# Designing a nanobody against a DUF427 domain surface

A tryptophan lies in the strands at the heart of this site, a broad aromatic surface among mostly polar neighbors. It belongs to a DUF427 domain-containing protein from an uncultured *Shewanella* species; the sequence shown may be one domain of it. The binder is a nanobody, whose three variable loops (CDR1 to CDR3) do most of the touching. Structures and outcomes alike are computed, not measured: each verdict on binding comes from a predicted score for the interface.

Target sequence: MSELTQHYADIKPSSQHVQFMLDGVIVANSHQALILKEVSPKGEFPPVWYIPVGDIIGTYLDKTNLHTFCPIKGEASYYSMNVNGTVYDNIVWYYSDPLPPVAAIKGYVSFDLSRVSHSIIS

Starting nanobody: QVQLVETGGGLVQTGGSLRLSCKASGRPFYIGERGWFRQAPGKERDFVAKIDIYLNKPTYADSVKGRFTISRDNASNMVYLLMNNLKPEDTAVYYCAAFTYHPPAGYSSGSSEYWGQGTQVTVSS

A model of the two together, with the target as the first chain:
């Protein structure tokens, strides 16, 4: 099979009010989210919410030594969060120098949604 | 790495029921879907059912809709397939699967497929 199916990302702004919670604590609120949809030869992946780092509230972020690489997004760096005395390692990621296809997410963060919940507050 | 183990297969008469279980172990990160597939002798592996673990949303192959139910228990890291009104054409080795996705690493480095070793289901006339 040839290269007919591609791997790419689409980013769309959202004006919806999105709220993120962990351990019953609101850890982020944003009206300036970007929604990233990654598409691959196997199909589309669940959309990923990115918010400005300045919209994180109610916790301190500690940079960790974990790094991961995506060929269309670049190198991801991670934060841990301390919420209610519990440290959640590598629960936030960001790209300090995102690759051109996703340049718009510079200055934005995203959350591990297996641990962090989110909701739309209209 | 994720390790999957199926149990609950066996021999059952037409019209009968079985419940398959799949235990996941290891450290899955951002696991999005768990599923069941089956392979009859001489056939390719066919989709049966899957469930989005986060949304708790099942999807079924047309051939099993209304007869099979997939469910999950996240606390025990289990996924189940309840098979009712079994037919001889349901005879197959049933495999459970996990499809993981780690968004920061993306498709190339952050997605993986994991498969169990399979459990035999035989539906007799």
């Amino acid at each position: 099979m040839s290269e007919l199916t591609q791997h790419y990302a689409d980013i769309k702004p959202s004006s919806q009010h999105v709220q993120f919670m962990l351990d019953g604590v609101i850890v982020a609120n944003s009206h300036q989210a970007l929604i990233l949809k990654e598409v691959s030869p196997k199909g589309e992946f669940p959309p990923v919410w990115y918010i400005p780092v300045g919209d994180i509230i109610g916790t301190y972020l500690d940079k960790t030594n974990l790094h991961t690489f995506c060929p269309i997004k670049g190198e991801a760096s991670y934060y841990s969060m301390n919420v209610n005395g519990t440290v959640y390692d590598n629960i936030v990621w960001y790209y300090s120098d995102p690759l051109p296809p996703v340049a718009a997410i510079k200055g934005y963060v995203s959350f591990d949604l297996s641990r962090v919940s989110h909701s739309i507050i209209s | 790495q994720v390790q999957l183990v199926e149990t609950g297969g066996g021999l059952v008469q037409t019209g009968g029921s079985l419940r398959l279980s799949c235990k996941a172990s290891g450290r899955p990160f951002y696991i999005g879907e768990r599923g069941w597939f089956r392979q009859a002798p001489g056939k390719e592996r066919d989709f049966v059912a899957k469930i989005d673990i986060y949304l708790n949303k099942p999807t079924y192959a047309d051939s099993v809709k209304g007869r099979f139910t997939i469910s999950r228990d996240n606390a025990s890291n289990m996924v189940y397939l309840l098979m009712n009104n079994l037919k001889p054409e349901d005879t197959a080795v049933y495999y459970c699967a996990a499809f993981t996705y780690h968004p920061p690493a993306g498709y190339s480095s952050g997605s993986s497929e994991y498969w169990g070793q399979g459990t035999q289901v035989t539906v007799s006339s």

Numbering runs sequentially along each chain. The tryptophan is the target's Trp93. In the starting model, the binder's Pro103 and Pro104, both in CDR3, pack against it, with Pro103 also reaching Val48 and Pro104 reaching Tyr78. Their backbones hydrogen-bond to the target's Lys73 and Tyr95. Nearby, Tyr101 and Tyr107 of CDR3 cover the target's Phe45 loop, while Phe29 of CDR1 rests on Asp112. Each step below tests substitutions on the template, meaning the best design so far.

## Tyr30Phe + Tyr101Phe + Gly106Thr + Tyr107Arg

When these four substitutions are introduced into the template, predicted binding to the target declines, so the template stayed unchanged. Tyr107 had packed across the target's His7, Ser40, Pro41, Lys42 and Phe45, and Tyr101 had hydrogen-bonded to Glu38. Tyr30 and Gly106 made only marginal contacts. The variant could not be placed reliably, so its new contacts are unknown. One plausible factor is that Tyr107Arg brought positive charge toward the target's Lys42.

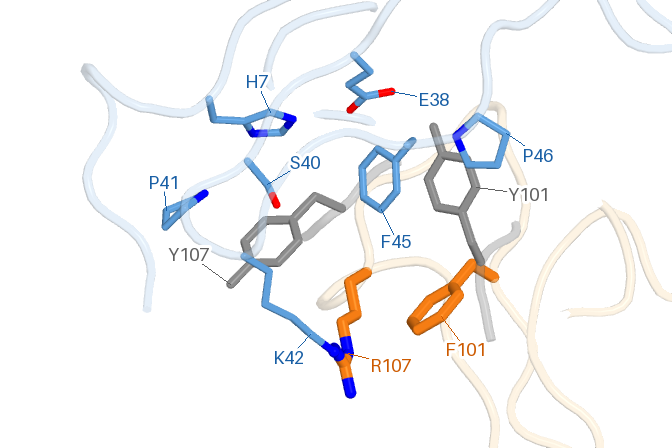
Tyr107Arg and Tyr101Phe near the target's Glu38, Lys42 and Phe45, with the old side chains in gray, the new ones in orange and the target's residues in blue. The close-ups each come from a single predicted structure, whose polar contacts are dashed; some don't hold up in repeat predictions, and the text doesn't count them.

## Phe29Ser + Gly106Tyr

Relative to the template, this pair seems to disfavor complex formation with the target, according to the prediction, and it was not carried forward. Phe29 had packed on the target's Asp112; Gly106 had only grazed Glu38, Cys70 and Lys73. No dependable pose emerged for the variant. Serine offers much less surface than phenylalanine, which may have cost contact at CDR1, but the two changes were not separated.

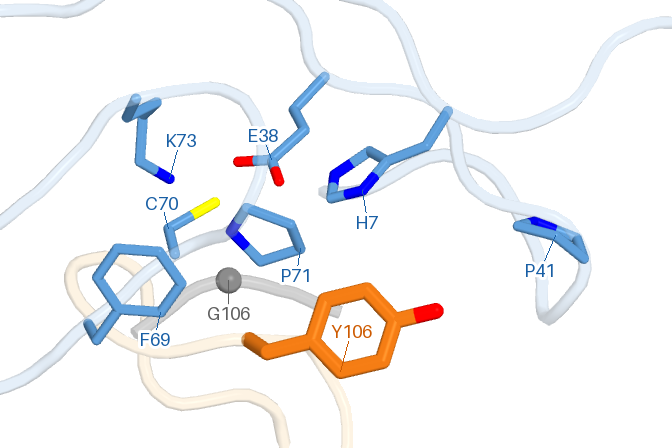
Gly106Tyr beside the target's Glu38, Cys70, Pro71 and Lys73.

## Gly106Tyr + Ser108Glu

Here is the call for Gly106Tyr + Ser108Glu: predicted binding is down, and the template was kept. Ser108, in CDR3, had packed on the target's Pro71, next to the light contacts of Gly106. Where the new side chains settle is uncertain. Glutamate puts a charge beside a nonpolar proline, a possible mismatch, though the shared result cannot be assigned to either substitution.

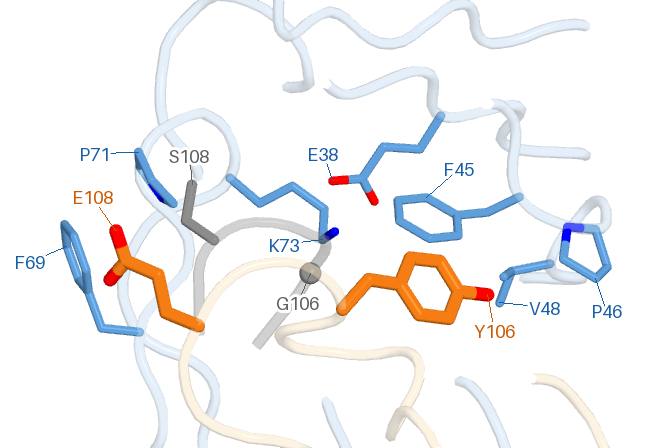
Gly106Tyr and Ser108Glu near the target's Glu38, Phe69, Pro71 and Lys73.

## Tyr101Phe + Pro104Ala + Ser109Lys

In this triple variant, the interaction with the target was weakened, by the model's estimate, and the template stood. Pro104 had packed on the target's Tyr78 and Trp93, Tyr101 had held Glu38, Phe45 and Pro46, and Ser109 had brushed Phe69. The new interface was not resolved with confidence. Alanine is smaller than proline and presents less nonpolar surface to the two aromatic residues, which may have contributed.

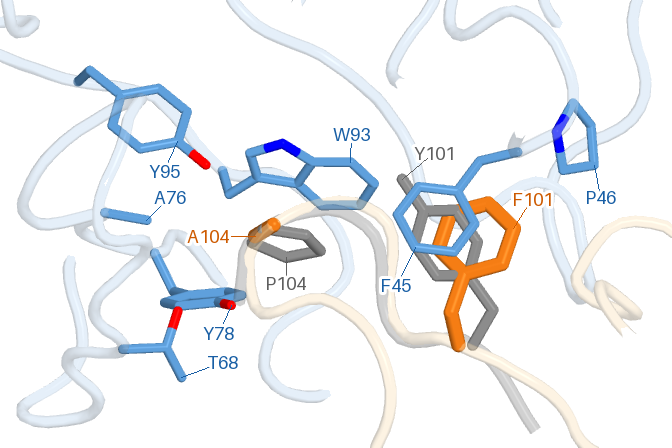
Pro104Ala and Tyr101Phe near the target's Phe45, Pro46, Tyr78 and Trp93.

## Tyr30Gly + Phe99Asp + Ala105Ile + Ser111Asp

When this set is introduced into the template, binding to the target is predicted to decline; none of it was retained. Tyr30 had lightly touched the target's Leu113 and Ser114, Ala105 had skimmed Thr68, Phe69 and Cys70, and Ser111 had packed on Phe45. Phe99 had no steady target contact. The variant's own contacts remain unclear. Tyr30Gly removes an entire aromatic side chain, one possible loss among four changes.

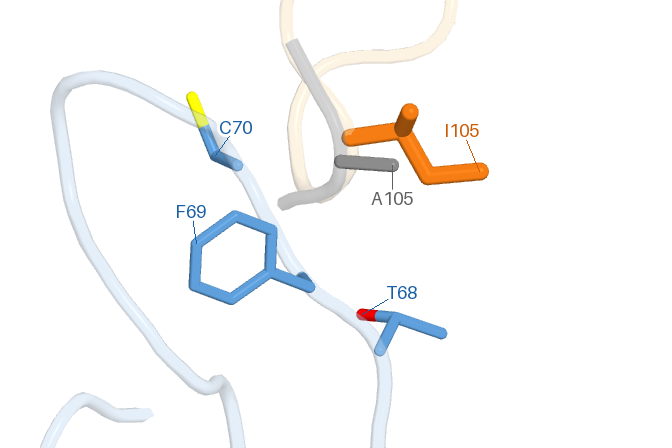
Ala105Ile beside the target's Thr68, Phe69 and Cys70.

## Tyr30Lys + Tyr54Thr + Ser108Leu

Relative to the template, this trio is predicted to disfavor complex formation with the target, and the earlier design remained in place. Tyr30 and Tyr54, the latter in CDR2, had made only slight contacts, with the target's Leu113 and Ser114 and with His118. Ser108 had packed on Pro71. The replacements have no trustworthy placement, and these modest starting contacts do not explain the decline.

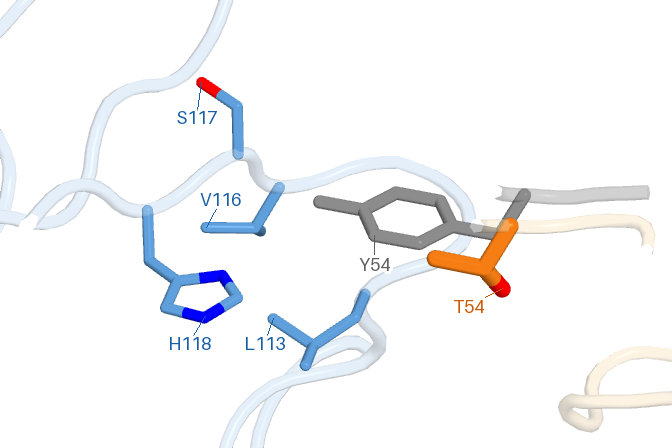
Tyr54Thr, laid onto the earlier design's pose, near the target's Leu113, Val116, Ser117 and His118.

## Pro58Thr + Gly106Tyr

Here is the call for Pro58Thr + Gly106Tyr: binding is down in the prediction, leaving the template as before. Pro58, in CDR2, had no steady contact with the target, and Gly106 again had only its faint touches on Glu38, Cys70 and Lys73. The model did not settle on a firm pose. The contacts give no clear reason for the result.

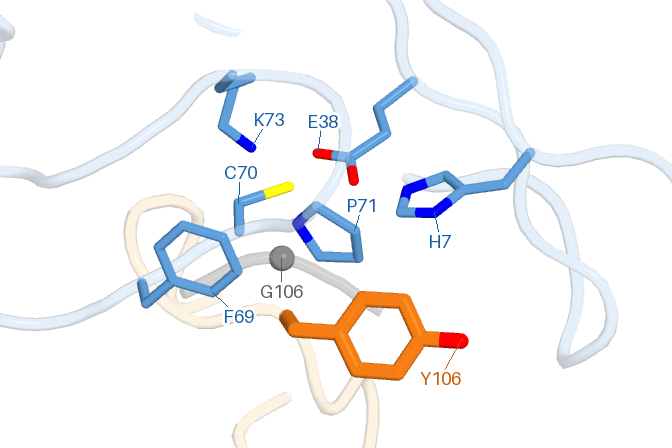
Gly106Tyr near the target's His7, Glu38, Phe69 and Lys73.

## Gly32Tyr + Asp52Asn + Tyr107Ser

In this variant, the interaction with the target was strengthened, according to the prediction, and all three substitutions entered the template. Gly32 in CDR1 had no steady contact; Tyr32 packed on the target's Phe45 and Pro46. Asp52 in CDR2 had none either, whereas the side chain of Asn52 hydrogen-bonded to the backbone of Glu44. Ser107 gave up most of Tyr107's packing but kept Phe45 and the backbone hydrogen bond to Glu38. The binder's Tyr54 also gained packing on Pro47. The added aromatic surface at position 32 probably helped, though the substitutions were tested only together.

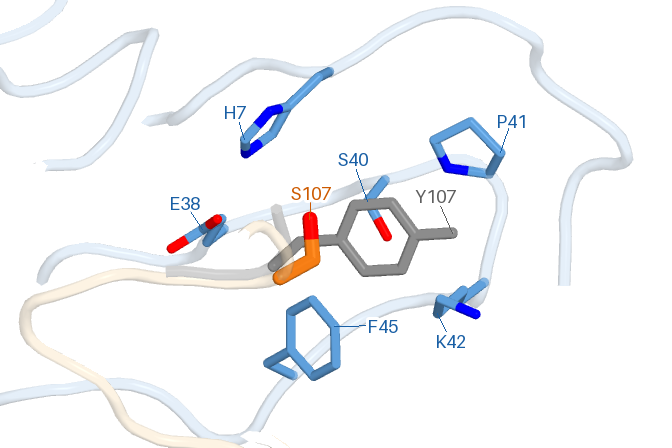
Tyr107Ser near the target's His7, Glu38, Lys42 and Phe45.

## Arg27Tyr + Tyr30Leu

When Arg27Tyr + Tyr30Leu is introduced into the new template, predicted binding to the target declines sharply, and the pair was dropped. In this template Tyr30 hydrogen-bonded to the target's Asp112 and packed on it. Arg27 packed on Ser114, with its positive charge close to Arg115. The variant's contacts could not be assigned. Leucine cannot form a side-chain hydrogen bond, so losing the one to Asp112 is a plausible part of the cost.

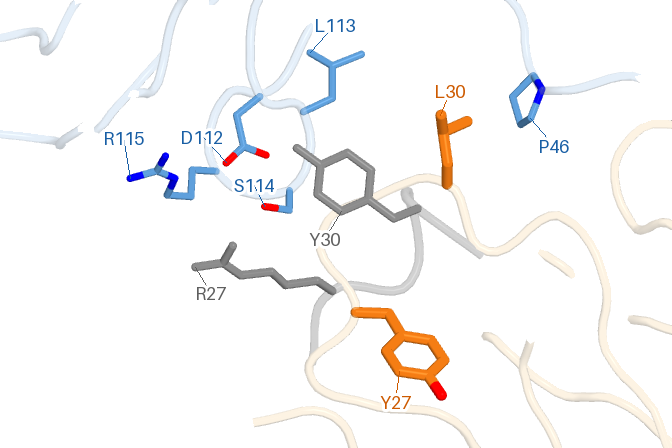
Tyr30Leu and Arg27Tyr, laid onto the earlier design's pose, near the target's Asp112, Ser114 and Arg115.

## Tyr30Asn + Pro103Ala + Ser107Leu

Relative to the template, these substitutions seem strongly to disfavor complex formation with the target, as modelled, so the design was left alone. They altered three contacting positions: Tyr30 on the target's Asp112, Pro103 on Val48 and Trp93, and Ser107 on Phe45. The new arrangement is unresolved. Pro103Ala trims nonpolar surface facing Val48 and Trp93, which may matter, but no single change can be blamed.

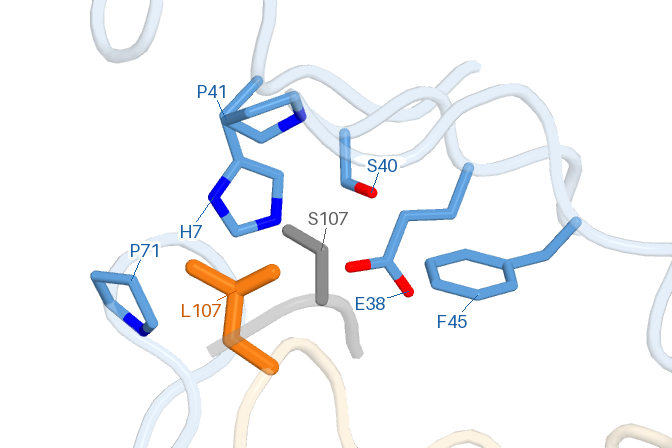
Ser107Leu near the target's Glu38, Ser40, Phe45 and Pro71.

## Lys57Gln + Pro104Val

Here is the call for Lys57Gln + Pro104Val: predicted binding is down, and neither was adopted. Lys57, in CDR2, had no steady target contact, while Pro104 packed on the target's Tyr78 and Trp93 and hydrogen-bonded to Tyr95 through its backbone. No secure pose was found. Valine lacks proline's rigid ring, so the loop may hold its shape less well; that remains an inference, since Lys57 changed too.

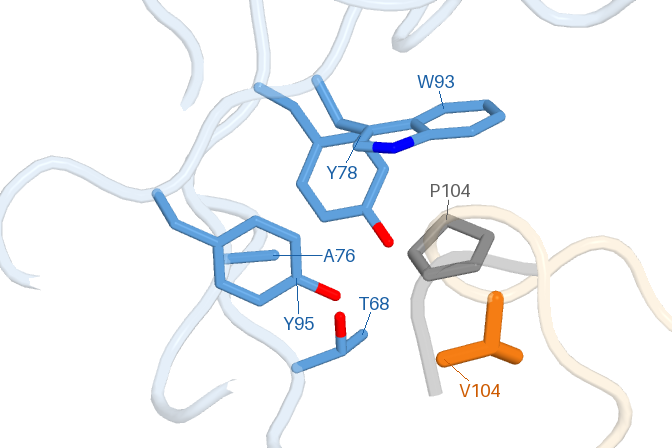
Pro104Val near the target's Thr68, Tyr78, Trp93 and Tyr95.

## Tyr101Arg + Pro104Tyr

In this double variant, the interaction with the target was greatly weakened, the model suggests, and the template was preserved. Tyr101 had packed on the target's Glu38, Phe45 and Pro46, and Pro104 on Tyr78 and Trp93. The replacements' positions are not known with confidence. Tyr101Arg exchanges an aromatic ring for a charged chain beside nonpolar Phe45 and Pro46, a likely handicap, though Pro104Tyr may share the cost.

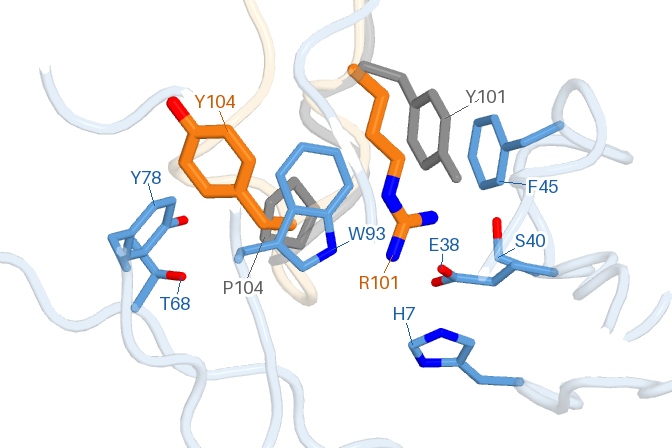
Pro104Tyr and Tyr101Arg, laid onto the earlier design's pose, near the target's Glu38, Phe45, Tyr78 and Trp93.

## Tyr32Asp + Pro104Ile

When Tyr32Asp + Pro104Ile is introduced into the template, binding to the target is predicted to fall markedly; the template did not change. Tyr32 had packed on the target's Phe45 and Pro46, and Pro104 on Tyr78 and Trp93. The variant's interface stayed undefined. Aspartate replaces an aromatic ring with a small negative charge next to nonpolar residues, which may explain part of the drop.

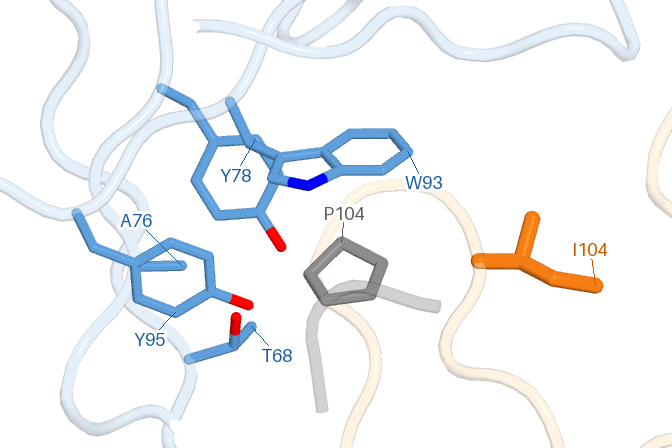
Pro104Ile, laid onto the earlier design's pose, near the target's Tyr78, Trp93 and Tyr95.

## Pro28Thr + Ala105Tyr + Gly106Tyr + Ser111Asp

Relative to the template, this set seems to favor complex formation with the target in the prediction, and it became the new template. Tyr105 packed on the target's Thr68, and Tyr106 on His7, Ser40 and Pro71, where Ala105 and Gly106 had made only light contacts. Positions 28 and 111 had no steady contact before or after. The whole pose shifted: Tyr32 gained a side-chain hydrogen bond to the backbone of Lys42, while Ser107 lost its backbone bond to Glu38 and its packing on Phe45. The larger aromatic surface in CDR3 may account for the gain, but the set was not taken apart.

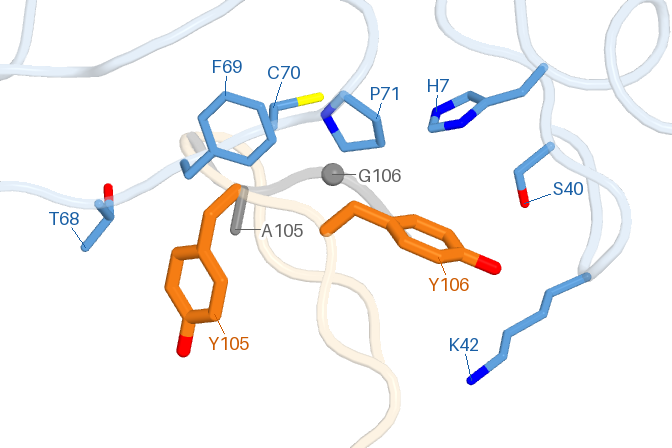
Gly106Tyr and Ala105Tyr near the target's His7, Ser40, Thr68 and Pro71.

## Tyr32Trp + Leu55Tyr

Here is the call for Tyr32Trp + Leu55Tyr: predicted binding is up by a large margin, and both were carried forward. Tyr32 had packed on the target's Lys42, Phe45 and Pro46; Trp32 gave up the hydrogen bond to Lys42 but spread its packing to Gly43 and Glu44. Leu55 in CDR2 had packed on Glu44 alone. Tyr55 also covered Lys37, and its side chain hydrogen-bonded to the backbone of Phe45. Lys57 gained a salt bridge with Glu44. Broader aromatic contact probably contributed, with the two substitutions' shares unknown.

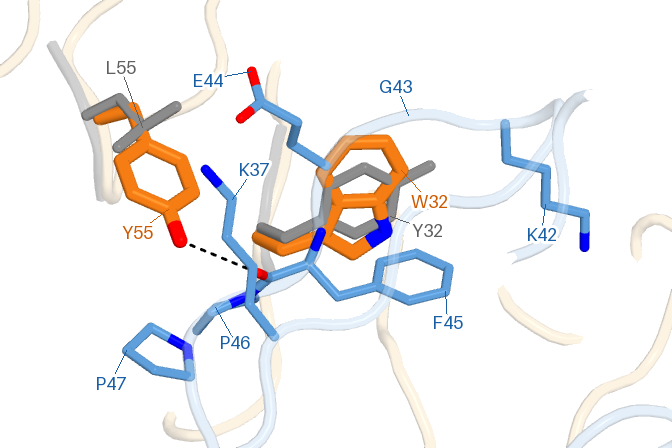
Tyr32Trp and Leu55Tyr near the target's Lys37, Glu44, Phe45 and Pro46.

## The overall best design

This last variant is the best of the run, with predicted binding far better than the start.

Final nanobody: QVQLVETGGGLVQTGGSLRLSCKASGRTFYIWERGWFRQAPGKERDFVAKINIYYNKPTYADSVKGRFTISRDNASNMVYLLMNNLKPEDTAVYYCAAFTYHPPYYSSSGDSEYWGQGTQVTVSS

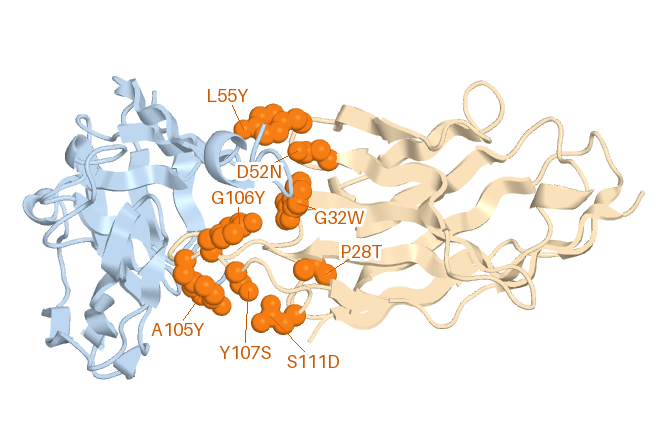
The whole final complex, with the target in pale blue, the binder in pale orange, and the side chains that differ from the start as orange spheres.

## What this target wants from a binder

The predictions favor aromatic side chains over the target's Lys42–Pro47 loop: tryptophan at binder position 32, and tyrosine at 54, 55 and 101. Around Glu44 they favor polar or positive partners, with Asn52 bonding to its backbone and Lys57 pairing with its charge.

At the tryptophan, they favor keeping Pro103 and Pro104. Every set that replaced either one fared worse, whether position 104 became alanine, valine, isoleucine or tyrosine, although other residues always changed too. In CDR1, Phe29 and Tyr30 look worth keeping on the same cautious grounds; in the final model, Tyr30 bonds to Asp112 and Leu113.

Tyrosines at 105 and 106 suit the final design, but Gly106Tyr also appeared in three losing sets, so its value may depend on its surroundings. At 107, serine is favored over the tyrosine, arginine and leucine tried, again with other changes present. The sets to be wary of put a charge against Phe45 and Pro46, or traded a contacting aromatic ring for something small.